# Shaping a nanobody against a Roadblock/LAMTOR2 domain

The starting design is a 120-residue nanobody that lies along a helical stretch of its target, a Roadblock/LAMTOR2 domain-containing protein from Myxococcia. Its CDR loops gather around the helix, while its framework meets the end of that helix and the loop beyond. All structures and outcomes here come from computational prediction, and none from experiment.

Target sequence: MDFRDHLQKIAEGVDGTLFATLMGYDGVAVAEFQADTNGEAQIDVPSLLVEYSAVLAQITRNASPDAGKLEELSMKSERLTTIIRPVSQEYFLALALRPEANAGKGRYLLRINAPKIQQDLH

Starting nanobody: QVQLQESGGGLVQAGGSLRLSCAASGSIASALLLGWYRQAPGKQRELVAAIILGDNIIYANSVKGRFTISRDNAANTVYLQMNSLKPEDTAVYYCNVLNKIAPRVFADYWGQGTQVTVSS

Structure prediction before any mutation:
């Protein structure tokens, strides 16, 4: 099963998913899944995630956090919830959801699928 | 090319306050990250506070409630208000800016640092 099929299964597990990706900290996607928005949402999620990757790379390269390695980052805004879960030193999973979607389920699906995806990255 | 200059460091007694400033030679209005880091002798550098992705503010737990990050886009300046200072806050404080300079091209800039010394 390829990375896109994994992302599709994660995305289908949460009603209101807009986008799912496996992305490098250099902003290059290994794979992605775009949900059908029925022409409703016009947010350029891929471009936003590239900016998020640059911020994450800057913080992780330049600071030693006293609480240990980052395991999850959630950002909630008026039109978008984004959940990010690192899967290795080079890659992270990201899931973009409508604001009303079940973010807790999104976090859970990323957590249980991250080890499976990490095994396939090599 | 953006140059950053920190000021406002110095010697202060515990319980005192300082305000750090970071003046940028270019616009910071659309920066992806505006941050303050610190490094104490013999320790690894740590993030103190940052404004990320517009208006999202994060603080290290050790400074939360005591420090406030802010910016003045018209003056191209980032501030760190430091209240209730403790000897553990003694460090060199660095300003950092991450800009998007083109699609998928990012540049980071650092100041040279300002010393903050908190005496007991």
């Amino acid at each position: 099963m390829d990375f896109r099929d994994h992302l599709q299964k994660i995305a289908e597990g949460v009603d209101g998913t807009l986008f799912a990706t496996l992305m490098g900290y250099d902003g290059v996607a290994v794979a992605e899944f775009q949900a059908d928005t029925n022409g409703e949402a016009q947010i350029d999620v891929p471009s936003l995630l590239v900016e998020y990757s640059a911020v994450l790379a800057q913080i992780t390269r330049n600071a030693s956090p006293d609480a240990g390695k980052l395991e999850e980052l959630s950002m909630k805004s008026e039109r978008l919830t984004t959940i990010i879960r690192p899967v290795s030193q080079e890659y992270f999973l990201a899931l973009a959801l409508r604001p009303e979607a079940n973010a807790g389920k999104g976090r859970y699906l990323l957590r249980i699928n991250a080890p499976k995806i990490q095994q396939d990255l090599h | 090319q953006v140059q950053l200059q920190e000021s406002g460091g110095g010697l202060v007694q515990a319980g005192g306050s300082l305000r750090l400033s970071c003046a940028a030679s270019g616009s910071i209005a659309s920066a992806l990250l505006l941050g303050w880091y610190r490094q104490a002798p013999g320790k690894q550098r740590e993030l103190v506070a940052a404004i990320i992705l517009g208006d999202n503010i994060i603080y290290a737990n050790s400074v939360k409630g005591r420090f406030t990050i802010s910016r003045d886009n018209a003056a191209n300046t980032v501030y760190l208000q430091m209240n209730s200072l403790k000897p553990e806050d003694t460090a060199v404080y660095y300003c950092n800016v991450l800009n998007k300079i083109a699609p998928r091209v990012f540049a980071d800039y650092w100041g040279q640092g300002t010393q903050v010394t908190v005496s007991s």

Residues are numbered sequentially along each chain, without an antibody numbering scheme. The target presents a mixed surface, with nonpolar Ala54, Val55 and Ile59 among charged Glu51 and polar Gln58 and Asn62. Each candidate makes its swaps in the binder, beginning from the best design so far.

## 1. p.Leu32Val

In CDR1, binder Leu32 rests against target Glu51. What happens when p.Leu32Val shortens it?

Predicted binding is about the same, and the starting design stays. Val32 still meets target Glu51 and adds Val55, while nearby contacts shift: binder Leu33 gains target Val55 as binder Leu98 loses it. The gains and losses may simply cancel.

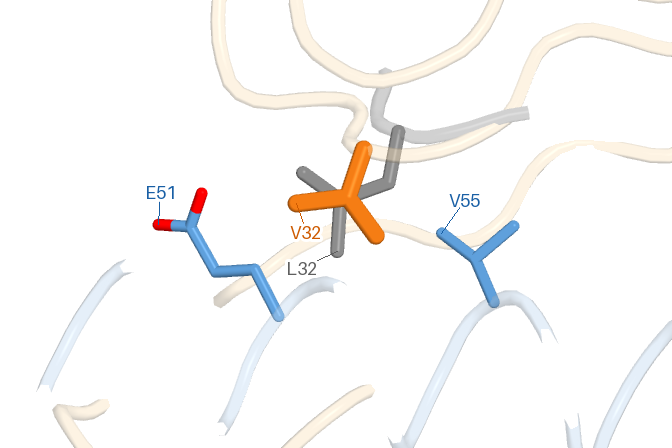
The p.Leu32Val swap, with the old side chain in gray, the new one in orange, and target Glu51 and Val55 in blue. Each close-up shows one of several predicted models, with close polar atoms joined by dashes; the text counts only contacts that most of the models share.

## 2. p.Leu32Val and p.Ala102Gly

Suppose the same swap beside target Glu51 comes with p.Ala102Gly, at a CDR3 position that has no lasting contact with the target. Does the pair behave differently?

Expected affinity again hardly moves, and neither swap is kept. Val32 touches target Glu51 and Val55, and Gly102 stays out of the interface, so the lost methyl group probably matters little.

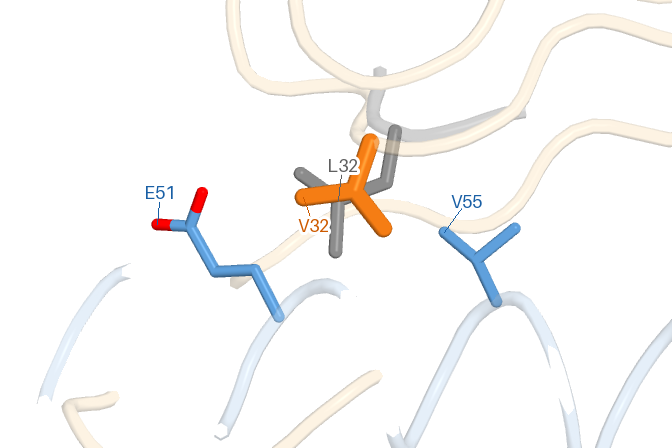
The p.Leu32Val swap in this pair, beside target Glu51 and Val55.

## 3. p.Lys100Asn and p.Asp108Thr

In CDR3, binder Lys100 forms a salt bridge with target Glu51, and binder Asp108 hydrogen-bonds to target Gln58. How do the neutral replacements p.Lys100Asn and p.Asp108Thr fare?

Together they are expected to reduce affinity, and both are dropped. Asn100 offers Glu51 a hydrogen bond in place of the salt bridge, while Thr108 only grazes Gln58. Poorer polar pairing is a likely cause, though the cost cannot be assigned to either swap alone.

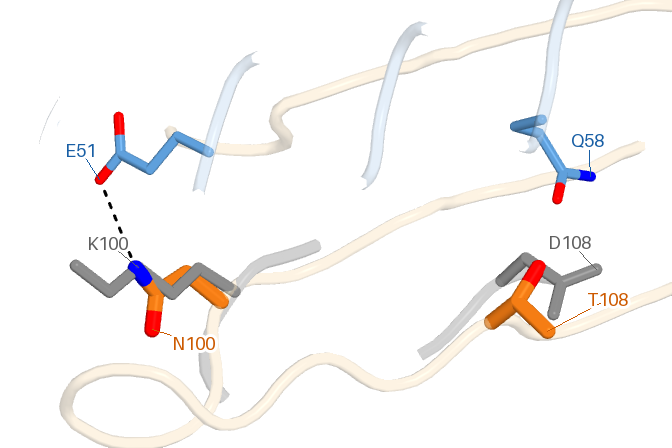
The p.Lys100Asn and p.Asp108Thr swaps, with target Glu51 and Gln58.

## 4. p.Ala29Ser and p.Ala107Val

Neither Ala29 in CDR1 nor Ala107 in CDR3 consistently touches the target. What comes of adding a hydroxyl with p.Ala29Ser and some bulk with p.Ala107Val?

The prediction is essentially unchanged, so the starting design remains the best so far. Neither new side chain engages the target, which probably explains the indifference despite some added packing elsewhere.

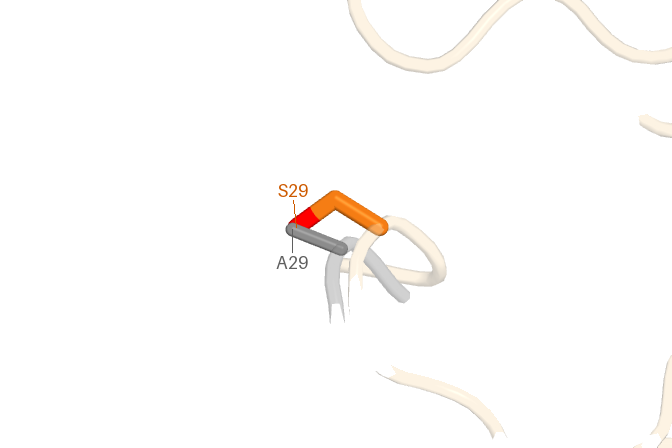
The p.Ala29Ser swap, with no target residue near enough to draw.

## 5. p.Leu32Val and p.Asn56Phe

Binder Asn56, in CDR2, has no regular partner on the target. What if p.Asn56Phe puts an aromatic ring there, while p.Leu32Val trims the leucine lying against target Glu51?

Predicted binding is stronger, and both swaps pass into the best design so far. Phe56 settles against target Met75, on a strand, and Val32 again meets target Glu51 and Val55. Since the valine alone makes no clear difference, the gain probably comes from the ring, a good match for methionine's flexible, nonpolar side chain.

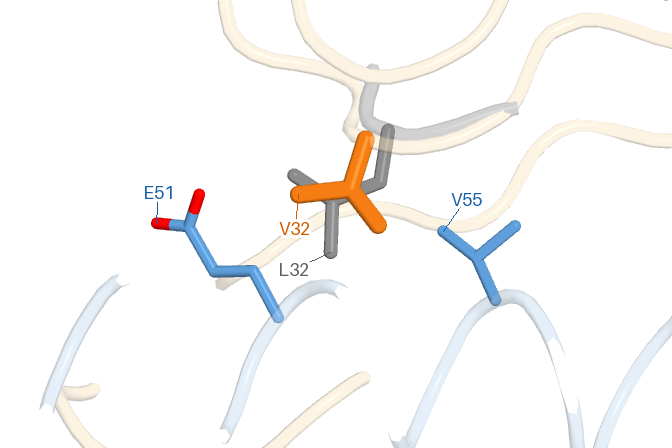
The p.Leu32Val swap in this candidate, with target Glu51 and Val55.

## 6. p.Asn96His

At the base of CDR3, binder Asn96 hydrogen-bonds to target Gln58. Histidine can also form hydrogen bonds, so where does p.Asn96His lead?

It leads to far weaker predicted binding, and asparagine stays. His96 touches Gln58 without the hydrogen bond, and the bond between binder Gln44 and target Ser64 also disappears. The ring may be too bulky for this spot, disturbing the fit farther along the interface.

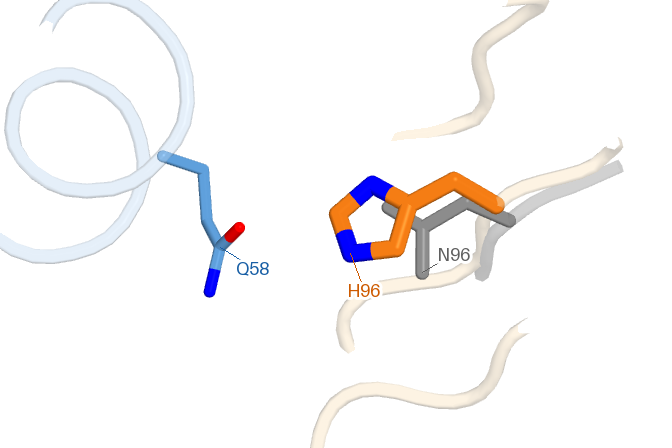
The p.Asn96His swap next to target Gln58.

## 7. p.Leu53Met and p.Phe106Val

Leu53 in CDR2 lies against target Glu51, Tyr52 and Val55, while Phe106 in CDR3 covers target Val50, Glu51 and Ala54. What follows when p.Leu53Met makes the first more flexible and p.Phe106Val makes the second smaller?

The pair is expected to reduce affinity sharply and is set aside. The binder cannot be placed reliably on the target, so there are no new contacts to interpret. Losing the broad aromatic surface is a plausible cause, but either swap could be responsible.

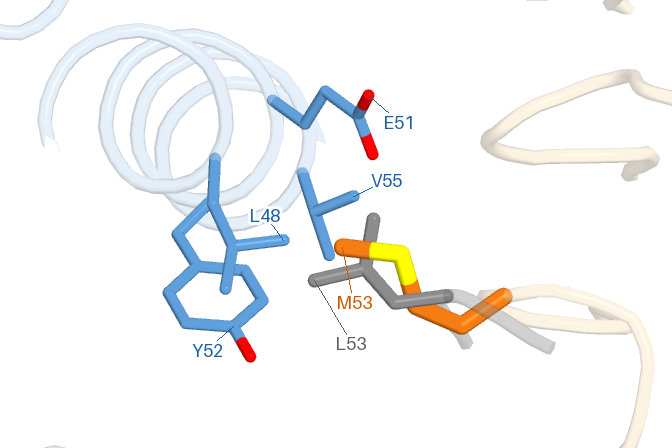
The p.Leu53Met swap, with target Leu48, Glu51, Tyr52 and Val55.

## 8. p.Leu33His

Binder Leu33, in CDR1, now spans target Val55, Gln58 and Ile59. How does this part of the helix respond to the polar ring of p.Leu33His?

Predicted binding is weaker, so leucine is retained. His33 keeps Gln58 and Ile59 but loses Val55. An aliphatic side chain likely suits the target's valine and isoleucine better than one that is costly to withdraw from water.

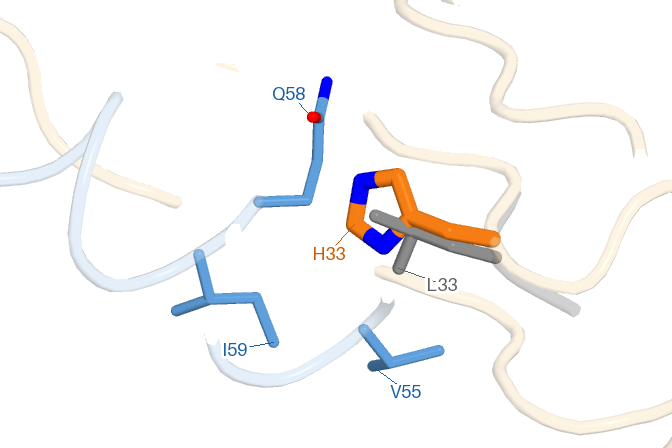
The p.Leu33His swap among target Val55, Gln58 and Ile59.

## 9. p.Asn96Trp

Return to binder Asn96 and its hydrogen bond with target Gln58. What does the much larger surface of p.Asn96Trp do?

Expected affinity falls steeply, and the swap is discarded. Trp96 leans on Gln58 with no hydrogen bond, and binder Leu33 loses its hold on target Gln58 and Ile59. Taken with the histidine result, this suggests a tight site that suits a small, well-aimed polar group.

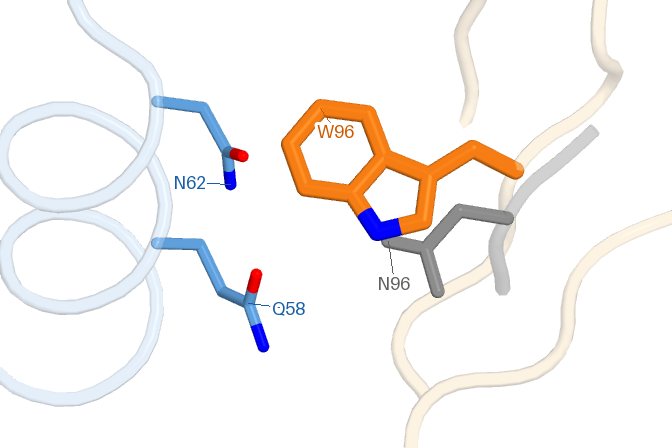
The p.Asn96Trp swap, with target Gln58 and Asn62.

## 10. p.Leu53Ile

Binder Leu53 contacts target Glu51, Tyr52 and Val55. The swap p.Leu53Ile keeps its size but moves the branch toward the backbone. Does that matter?

This candidate has stronger predicted binding and becomes the best design so far. Ile53 keeps Glu51 and Tyr52 and gives up Val55, so the contacts do not explain the gain. Perhaps the branching favors a suitable CDR2 shape.

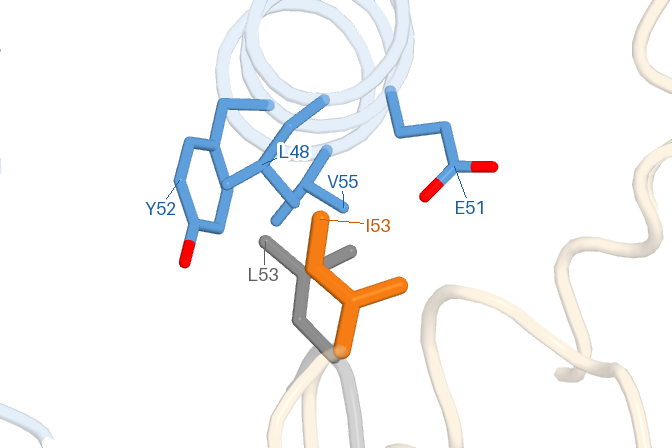
The p.Leu53Ile swap near target Leu48, Glu51, Tyr52 and Val55.

## 11. p.Phe56Glu

In the best design so far, binder Phe56 touches target Met75 and Lys76. What happens when p.Phe56Glu trades the ring for a negative charge near that lysine?

The trade is expected to reduce affinity, and phenylalanine stays. Glu56 still reaches Met75, but it loses Lys76 and forms no salt bridge. With both asparagine and glutamate faring less well, nonpolar packing seems to be what counts here.

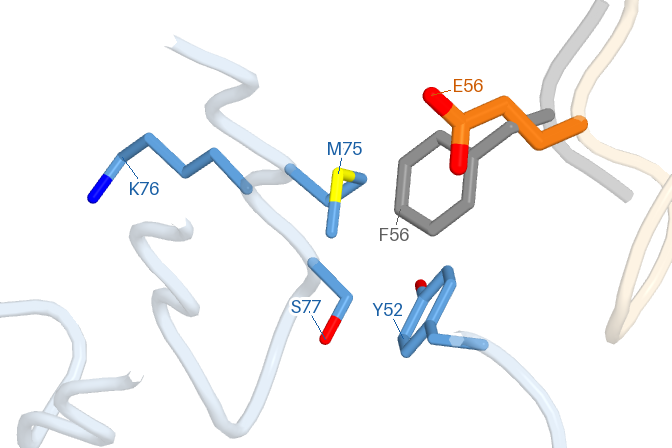
The p.Phe56Glu swap, with target Tyr52, Met75, Lys76 and Ser77.

## 12. p.Gly54Arg

Binder Gly54, in CDR2, has no side chain and no persistent target contact. What does a long, positive side chain do there, as in p.Gly54Arg?

It is expected to enhance affinity, and the swap joins the best design so far. Arg54 forms a salt bridge with target Glu51, which also keeps its bridge to binder Lys100. The added attraction probably outweighs the contact lost between binder Leu33 and target Val55.

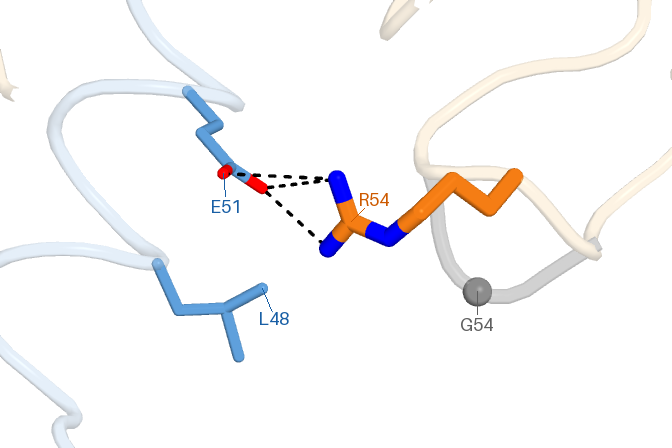
The p.Gly54Arg swap with target Leu48 and Glu51, the previous binder overlaid on the new pose.

## 13. p.Leu98Glu

Binder Leu98, in CDR3, sits against target Ala54 and Gln58. How does p.Leu98Glu, similar in size but charged, compare?

Predicted binding is much weaker, and the candidate is dropped. Glu98 retains only Ala54, and binder Arg45 loses its hydrogen bonds to the backbone of target Asn62 and Ser64. Pressing a carboxylate against alanine is likely costly and may shift the whole binder.

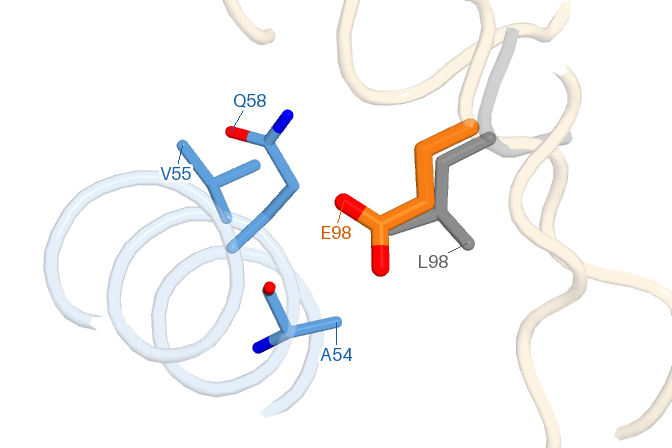
The p.Leu98Glu swap facing target Ala54, Val55 and Gln58.

## 14. p.Ile53Ser

Binder Ile53 rests on target Glu51 and Tyr52, both of which carry polar groups. What comes of offering them a small hydroxyl side chain through p.Ile53Ser?

Modelled binding weakens, so isoleucine remains. Ser53 scarcely brushes either residue, which suggests that it is too short to supply the packing this position needs.

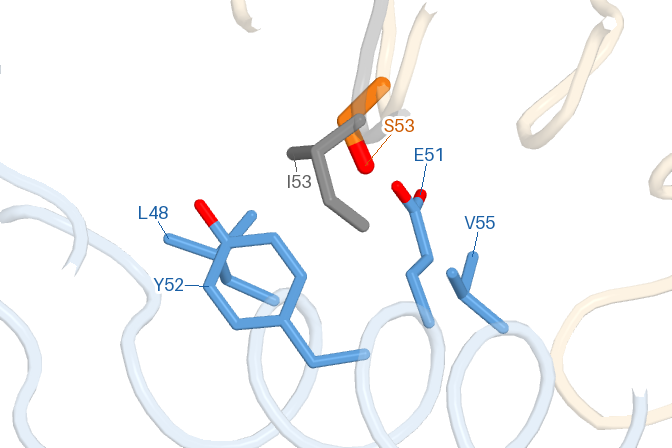
The p.Ile53Ser swap, with target Leu48, Glu51, Tyr52 and Val55.

## 15. p.Ser30Gly

Binder Ser30 lies in CDR1 without a steady target contact. Does removing its side chain with p.Ser30Gly make a difference?

Expected affinity stays about level, and the swap is not carried forward. Gly30 does not engage the target either, and the other contacts hold, so any extra loop flexibility appears to be tolerated.

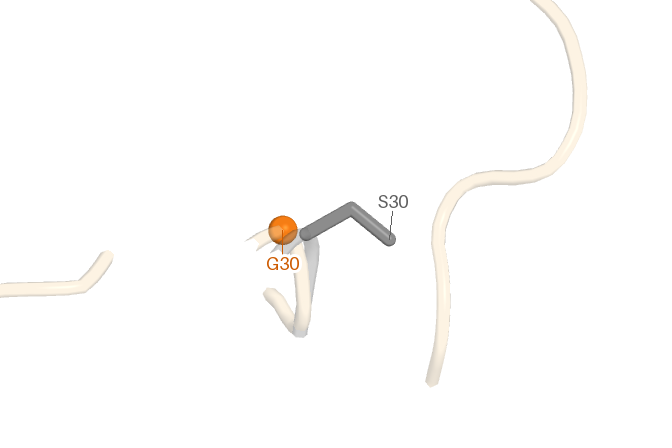
The p.Ser30Gly swap, with no target residue close enough to show.

## 16. p.Ile53Leu

Binder Ile53, against target Glu51 and Tyr52, now has Arg54 as its neighbor in CDR2. What happens when p.Ile53Leu restores the original residue in this setting?

Predicted binding is far weaker, and isoleucine is kept. Leu53 touches the same target residues, so the contacts leave the drop unexplained. The direction agrees with candidate 10, and the wider gap hints that branching matters more beside arginine than beside glycine.

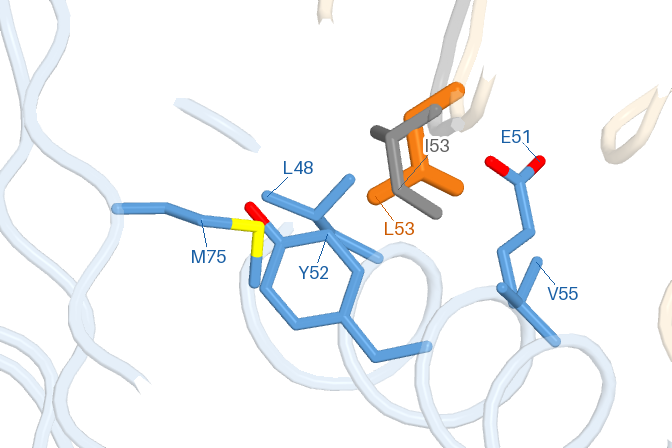
The p.Ile53Leu swap, with target Leu48, Glu51, Tyr52, Val55 and Met75.

## The resulting design and what this target wants

The best design overall carries p.Leu32Val, p.Leu53Ile, p.Gly54Arg and p.Asn56Phe. Its predicted binding is far stronger than that of the starting nanobody, and its interface is modelled with confidence.

Final sequence: QVQLQESGGGLVQAGGSLRLSCAASGSIASAVLLGWYRQAPGKQRELVAAIIIRDFIIYANSVKGRFTISRDNAANTVYLQMNSLKPEDTAVYYCNVLNKIAPRVFADYWGQGTQVTVSS

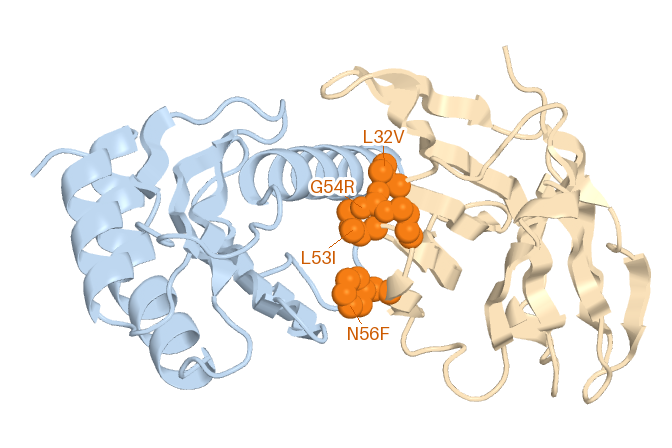
The whole final complex, with the target in pale blue, the binder in pale orange and the side chains that differ from the start as orange spheres.

The predictions favor a CDR2 with Ile53 against target Glu51 and Tyr52, a positive Arg54 paired with target Glu51, and an aromatic Phe56 on target Met75. Along the helix they favor nonpolar leucines at binder positions 33 and 98, and a compact Asn96 that hydrogen-bonds to target Gln58. Binder position 32 accepts leucine or valine in the starting design, and the swaps tried at noncontacting positions 29, 30, 102 and 107 change little. Framework residues Tyr37, Gln44, Arg45 and Trp110 hold the target from Asn62 to Ser64, though no candidate tests them.

The predictions argue against rings at binder position 96, glutamate at 56 or 98, histidine at 33, and serine or even leucine at 53. They also favor leaving the binder's charged Lys100 and Asp108 and its aromatic Phe106 in place, although that evidence comes only from paired swaps.